User: The target is an RNA-binding protein from Actinomycetota: MPGYLWDGAPGRKQMCEAIVYVVKDGARQRLMDNVVTIRPEGDGLLLTDLFGEQKLITASVETIDLMNHEILLK

The starting minibinder is: MSKTVEEAVEEVVENVEEEGRPDLKEVVEEAGAEIKEAAKENGLSDSEAAEIIQEINDNGNVALLQAAAFWLKSKR

Here is the predicted structure of the unmutated complex.
Amino acid sequence: MPGYLWDGAPGRKQMCEAIVYVVKDGARQRLMDNVVTIRPEGDGLLLTDLFGEQKLITASVETIDLMNHEILLK
Amino acid sequence: MSKTVEEAVEEVVENVEEEGRPDLKEVVEEAGAEIKEAAKENGLSDSEAAEIIQEINDNGNVALLQAAAFWLKSKR
Repeated sequence: MPGYLWDGAPGRKQMCEAIVYVVKDGARQRLMDNVVTIRPEGDGLLLTDLFGEQKLITASVETIDLMNHEILLK
Repeated sequence: MSKTVEEAVEEVVENVEEEGRPDLKEVVEEAGAEIKEAAKENGLSDSEAAEIIQEINDNGNVALLQAAAFWLKSKR
């Protein structure tokens, strides 16, 4: 038991990326991990992750969960 | 602790620069300006908008800040 530190508590100062979900058929689907930026593009949003990979999705931001770093699109 | 939107944005910019992402400075500044405008349209004061930005900066990242701007604009 000594040396128990943090088995479920992440660091506090540099939590930086978001998980983006989209609602499809009444259920959320995980669209993209490690999202760093969201930019308007045409009729939708251009998502860019930590590695520079991009996805374009025609959706709007429905909810934001700051505690879990989650963004829900619909 | 009354902050303006501009002061809250500067703290986010400092954080992203310290994390080695000075390329995100303009993105943060744009998101902050969008939050300020959308907050005004929703009847929020500058200090209330600044508190939203601070809460996001305390818990999050640039994508969450941008998402908040989009969410507020969609409430019109």

Reply: Every structure and binding effect discussed here is a computational prediction, not a measurement.

User: What does E55N/N61M do?

Reply: Predicted binding is weaker. In the starting binder, Glu55 on helix 3 rests against target Leu66, while Asn61, in the loop before helix 4, hydrogen-bonds to the backbone of target Cys16. Methionine lacks the amide for that bond, which may matter, but the variant cannot be placed reliably and neither mutation is tested alone. The starting design remains the template, the sequence on which mutations are made.

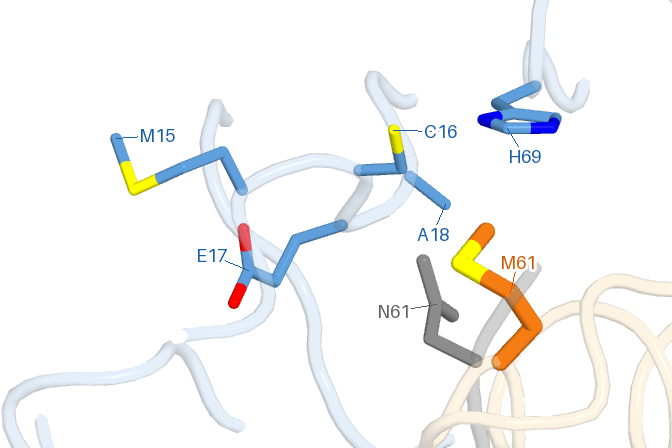
N61M beside target Cys16, Glu17 and His69, with the old side chain gray, the new one orange and target residues blue. Only one of the repeated predictions is pictured each time, with dashes for its possible hydrogen bonds; the text goes by what most predictions agree on, which may be fewer bonds.

User: How does A63K fare?

Reply: The modelled interface deteriorates sharply. Binder Ala63, on helix 4, nestles against target strand residues Val35, Val36 and Ile38, and forms a backbone-to-backbone hydrogen bond with Val36. The lysine variant has no dependable binding position. Where two backbones come this close, there is probably no room for a long, charged side chain.

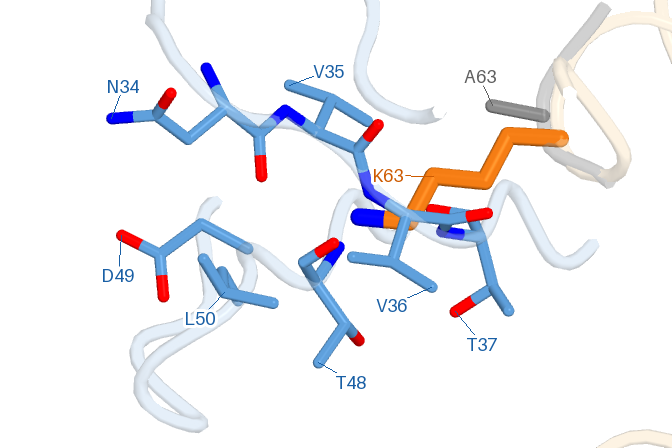
A63K laid onto the earlier design's pose, near target Val35, Val36 and Thr37.

User: And V62Y, next door?

Reply: This variant is predicted to bind more weakly. Binder Val62 only grazes target Val36 and Thr37, so there is little contact to lose. The tyrosine ring may be hard to fit beside the strand, though the modelled complex is too uncertain to show this.

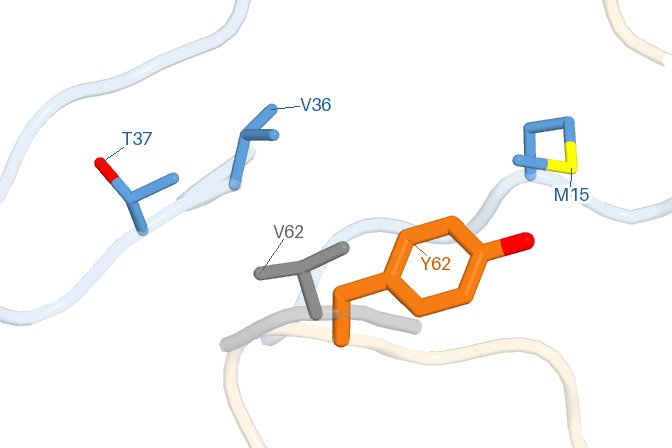
V62Y with target Met15, Val36 and Thr37.

User: What happens with A63I/F70Y?

Reply: The modelled interface deteriorates, and no clear binding arrangement emerges. Isoleucine adds branched bulk at the binder's close-fitting position 63. Further along helix 4, Phe70 lies against target Ile38, Pro40, Leu45 and Val61, a nonpolar patch that may not suit tyrosine's hydroxyl. Either mutation could be responsible.

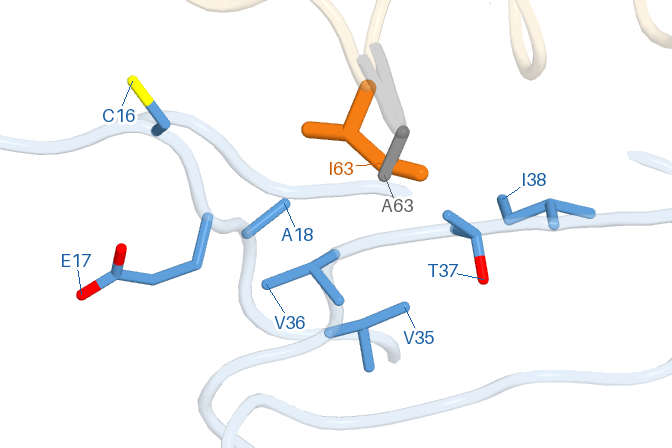
A63I among target Ala18, Val35, Val36 and Ile38.

User: What about E19K, on helix 1?

Reply: Predicted binding is much stronger, and this variant becomes the template. Binder Glu19 leans on target Gln14, whereas Lys19 only brushes target Lys13 and Gln14. The mutation reverses a charge at the rim of the interface, but these contacts do not explain so large a gain.

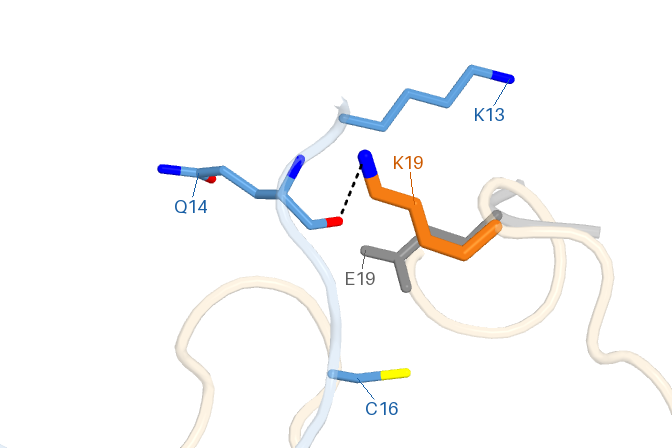
E19K near target Lys13, Gln14 and Cys16.

User: How does V12F/F70L compare with that template?

Reply: The modelled interface improves, and both mutations are carried forward. Binder position 12, on helix 1, has no lasting contact with the target as either residue. Leu70 stays nonpolar but here meets only target Val61, reaching less of the patch than phenylalanine does. Elsewhere, binder Asn61 loses a hydrogen bond to the backbone of target Glu17, and binder Ala63 and Trp71 lose touch with target Ile38 and Ile64, respectively. These losses do not account for the improvement, and neither mutation can take sole credit.

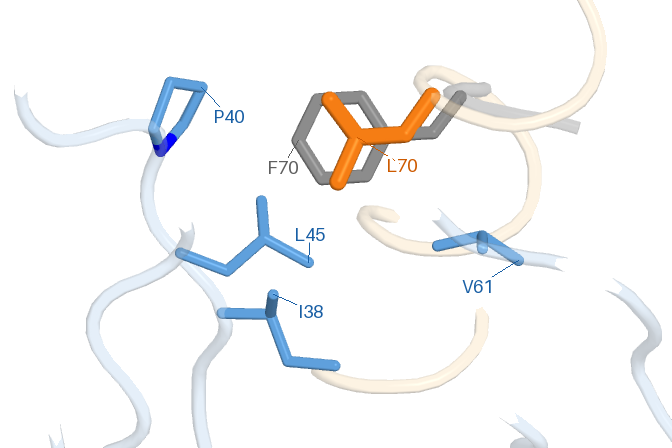
F70L with target Ile38, Pro40, Leu45 and Val61.

User: What comes of R21L/L24Y/G60A/Q66H?

Reply: It is predicted to bind far more weakly, with no trustworthy placement on the target. In the template, loop residues Arg21 and Gly60 make only glancing contacts, and Leu24 on helix 2 sits against target Val36. Binder Gln66, on helix 4, lies along target Thr37 and Ile38 and hydrogen-bonds to the Ile38 backbone. A rigid histidine ring might miss that bond, but the four effects cannot be separated.

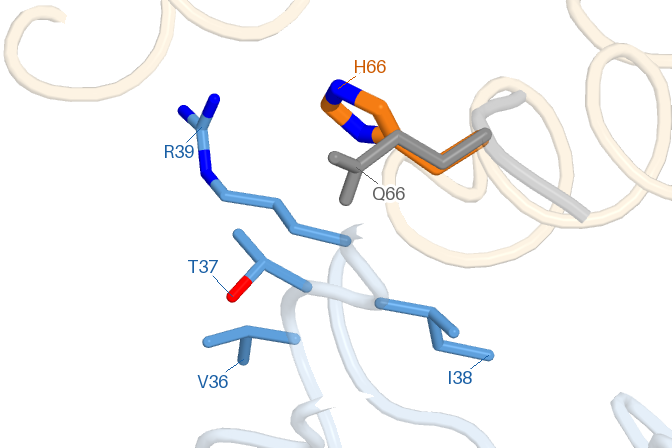
Q66H alongside target Thr37, Ile38 and Arg39.

User: And N61E/A63K?

Reply: Predicted binding is much weaker, and the variant's position is unresolved. A63K is already very damaging alone in the earlier step, so crowding at target Val35 and Val36 may be explanation enough. Glutamate could also disturb the bond from binder Asn61 to target Cys16, but its share is unknown.

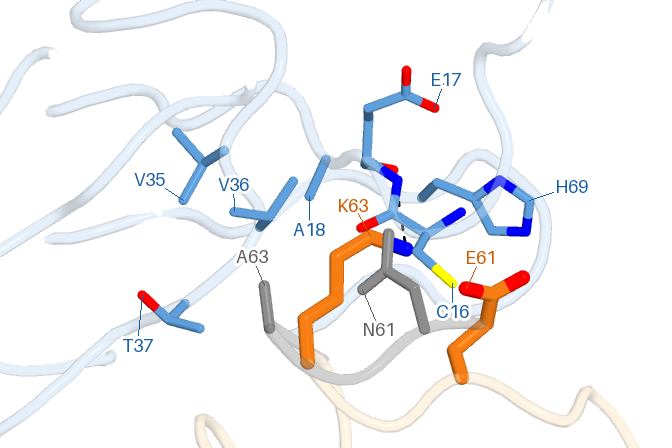
N61E/A63K with target Cys16, Glu17, Val35 and Val36.

User: What does N61L do by itself?

Reply: The modelled interface deteriorates. Binder Leu61 touches target Cys16, Glu17 and His69, but its side chain cannot make asparagine's hydrogen bond to the Cys16 backbone. Binder Leu64 also loses contact with target His69. Nonpolar bulk seems a poor substitute for a small polar residue in this loop.

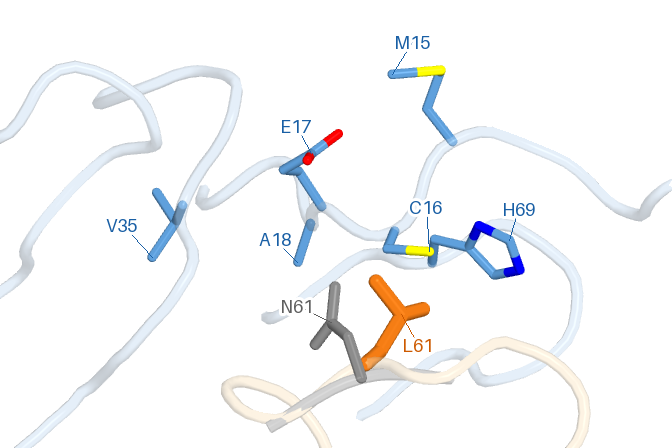
N61L next to target Cys16, Glu17 and His69.

User: How about L24I/A63W?

Reply: The pair is predicted to bind much more weakly and settles into no convincing complex. Binder Leu24 and Ala63 both contact target Val36 in the template. Isoleucine is a modest change, while tryptophan puts the largest side chain where the backbones meet. That makes A63W the likelier cause, although it is not isolated.

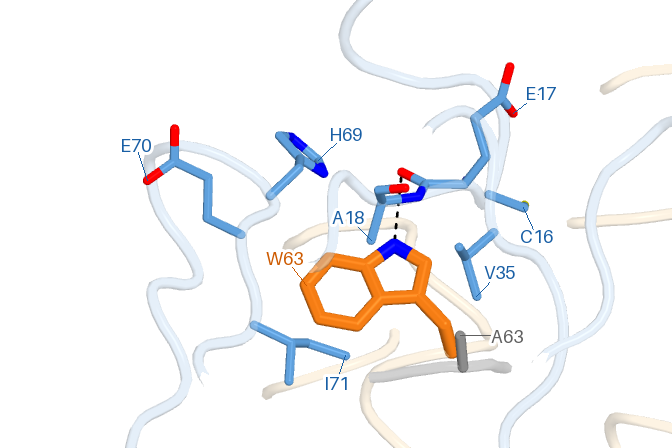
A63W amid target Ala18, Val35, His69 and Ile71.

User: What is the effect of I56A, on helix 3?

Reply: Predicted binding is about the same, so the template keeps Ile56. That isoleucine rests on target Leu66, which alanine scarcely reaches. Meanwhile, binder Lys19 gains a salt bridge to target Glu17, and binder Asp58 gains contact and a hydrogen bond with target His69. These may offset the lost packing.

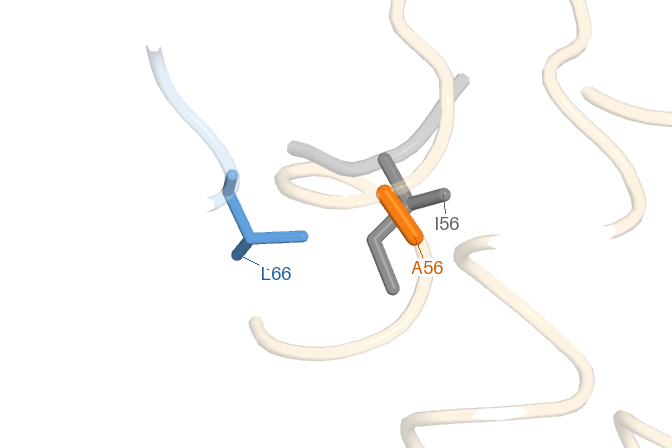
I56A opposite target Leu66.

User: And A63L/A67K?

Reply: The modelled interface deteriorates severely, leaving no reliable arrangement to inspect. Binder position 63 is enlarged again, and Ala67, one helical turn away, faces target Val61, Ile64 and Ile71. Lysine there would presumably bury a charge among nonpolar side chains, so both mutations are plausible causes.

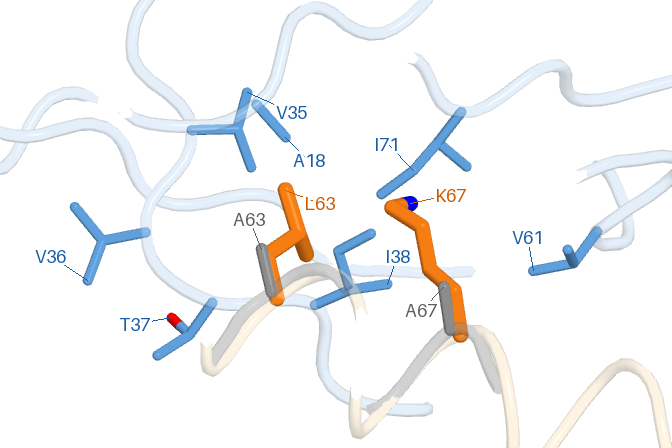
A63L/A67K laid onto the earlier design's pose, with target Val35, Val36, Val61 and Ile71.

User: What does M1S/K19D/V27N/N59A give?

Reply: This variant is predicted to bind more tightly and becomes the template. Binder residue 1 stays clear of the target, and residue 27, on helix 2, skims target Thr37 before and after. Binder Lys19 has no persistent contact by now, and Asp19 just reaches target Gln14. At the end of helix 3, binder Ala59 lightly touches target Leu66 and His69, without Asn59's backbone hydrogen bond to His69. The contacts leave the gain unexplained, but position 19 evidently need not be positive.

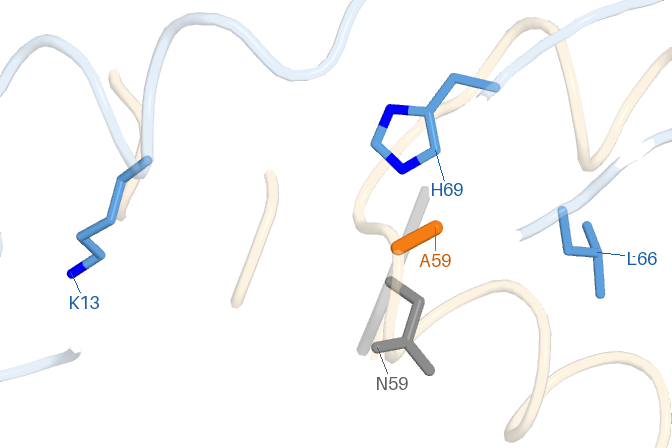
N59A near target Lys13, Leu66 and His69.

User: How does N61S/L64E turn out?

Reply: Predicted binding is stronger, and both mutations join the template. Binder Ser61 sits against target Cys16 without asparagine's hydrogen bond, so that bond appears dispensable. On helix 4, Glu64 keeps leucine's contacts with target Leu66 and Ile71, gives up target His69, and adds target Ala18 and Ile64. Binder Ala63 also loses a contact with target Thr37. Glutamate's methylene groups can pack against nonpolar residues, and a compact serine may leave it room, but the gain belongs to the pair.

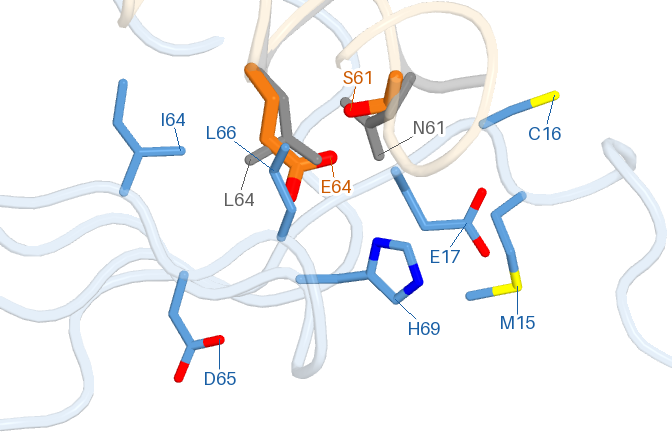
N61S/L64E with target Cys16, Ile64, Leu66 and His69.

User: What about D19L/Q66S?

Reply: The modelled interface deteriorates. Binder Leu19 makes fuller contact with target Gln14, and binder Leu24, Asn27 and Ser61 pick up target Cys16, Thr37 and Glu17, respectively. Binder Ser66 still touches target Ile38, but loses Thr37 and the hydrogen bond to the Ile38 backbone. Serine is probably too short for that bond, whose loss may outweigh the added contacts, though D19L could also contribute.

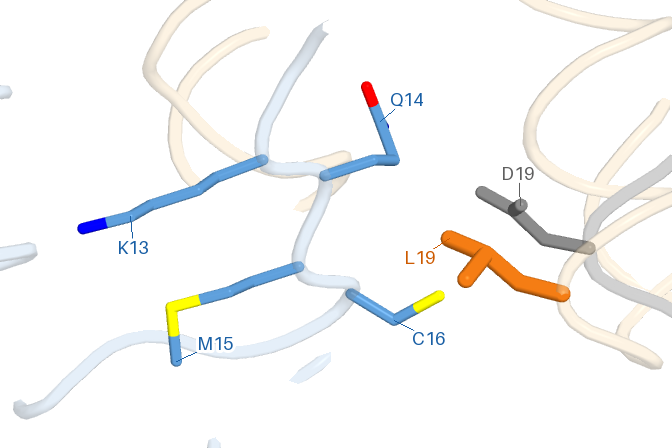
D19L beside target Lys13, Gln14 and Met15.

User: And R21N/I56L/G60Y/S61D?

Reply: Predicted binding is far weaker, despite several new contacts. Binder Tyr60 lies against target Gln14 and Met15 and bonds backbone to backbone with Cys16. Binder Asp61 and Glu64 both hydrogen-bond to target His69, and binder Ala63 regains target Thr37. In exchange, binder position 61 leaves target Cys16, Glu64 leaves target Ala18, Leu56 hardly reaches target Leu66, and position 21 loses its faint contacts. Lost packing or two nearby negative charges may be costly, but no single cause is established.

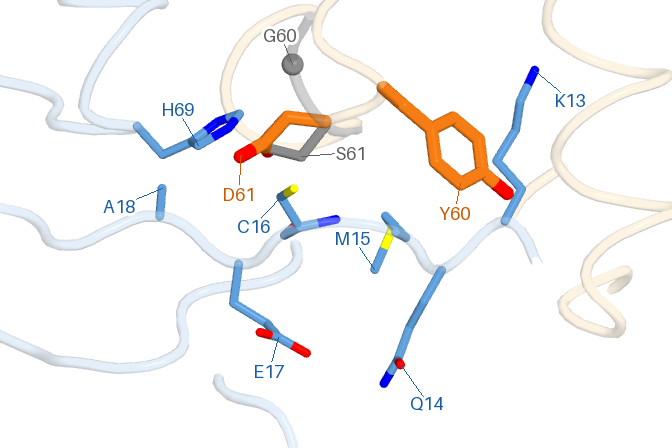
G60Y/S61D with target Gln14, Met15, Cys16 and His69.

User: What does V13I/Q66D do?

Reply: Predicted binding is essentially unchanged, and the template stays. Binder position 13, on helix 1, makes no sustained target contact either way. Binder Asp66 loses target Thr37 but preserves the hydrogen bond to the Ile38 backbone and adds a salt bridge to target Arg39, while binder Leu70 gains contact with Ile38. Set beside the serine variant, this suggests that the backbone bond matters more than which residue supplies it.

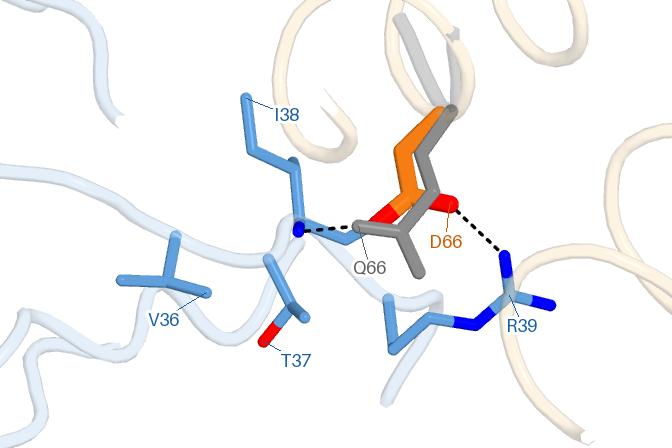
Q66D alongside target Thr37, Ile38 and Arg39.

User: Which design is best overall?

Reply: The template from the N61S/L64E step, which is predicted to bind far more tightly than the start. It carries M1S/V12F/E19D/V27N/N59A/N61S/L64E/F70L, and its sequence is: SSKTVEEAVEEFVENVEEDGRPDLKENVEEAGAEIKEAAKENGLSDSEAAEIIQEINDAGSVAELQAAALWLKSKR

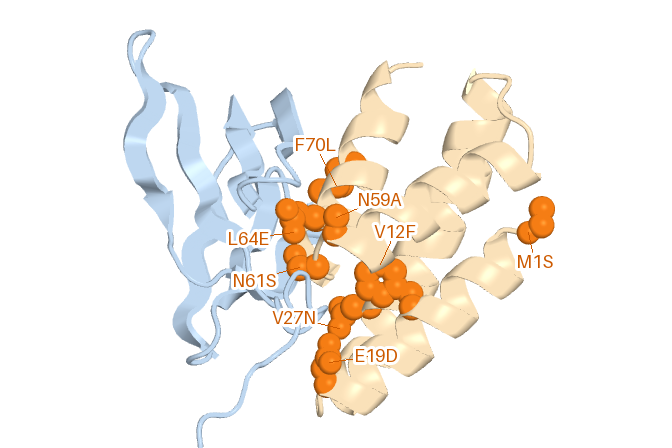
The whole final complex, with the target pale blue, the binder pale orange and side chains that differ from the start as orange spheres.

User: So what does this target want from a binder?

Reply: The predictions favor helix 4 lying close against the target's nonpolar strand residues. The clearest preference is alanine at binder position 63, whose backbone bonds to target Val36: every variant with a larger residue there fares worse. Alanine also suits position 67, though its replacement is never tested alone.

Binder position 66 does best with a polar side chain that reaches the backbone of target Ile38, as glutamine and aspartate do. In the final model, nonpolar Leu70 covers target Pro40, Leu45 and Val61, while binder Trp71 rests on Val61 and bonds to the backbone of target Glu62. A small polar residue is favored at binder position 61, best as serine paired with Glu64. At the edges, binder Leu24 meets target Val36, and binder Glu55 and Ile56 meet target Leu66.

The predictions argue against bulk at binder positions 61 to 63 and, less directly, against lysine at 67 or serine at 66. They also prefer lysine to glutamate at 19, yet accept aspartate, for reasons the contacts do not reveal. Extra contacts alone are no guarantee of stronger predicted binding.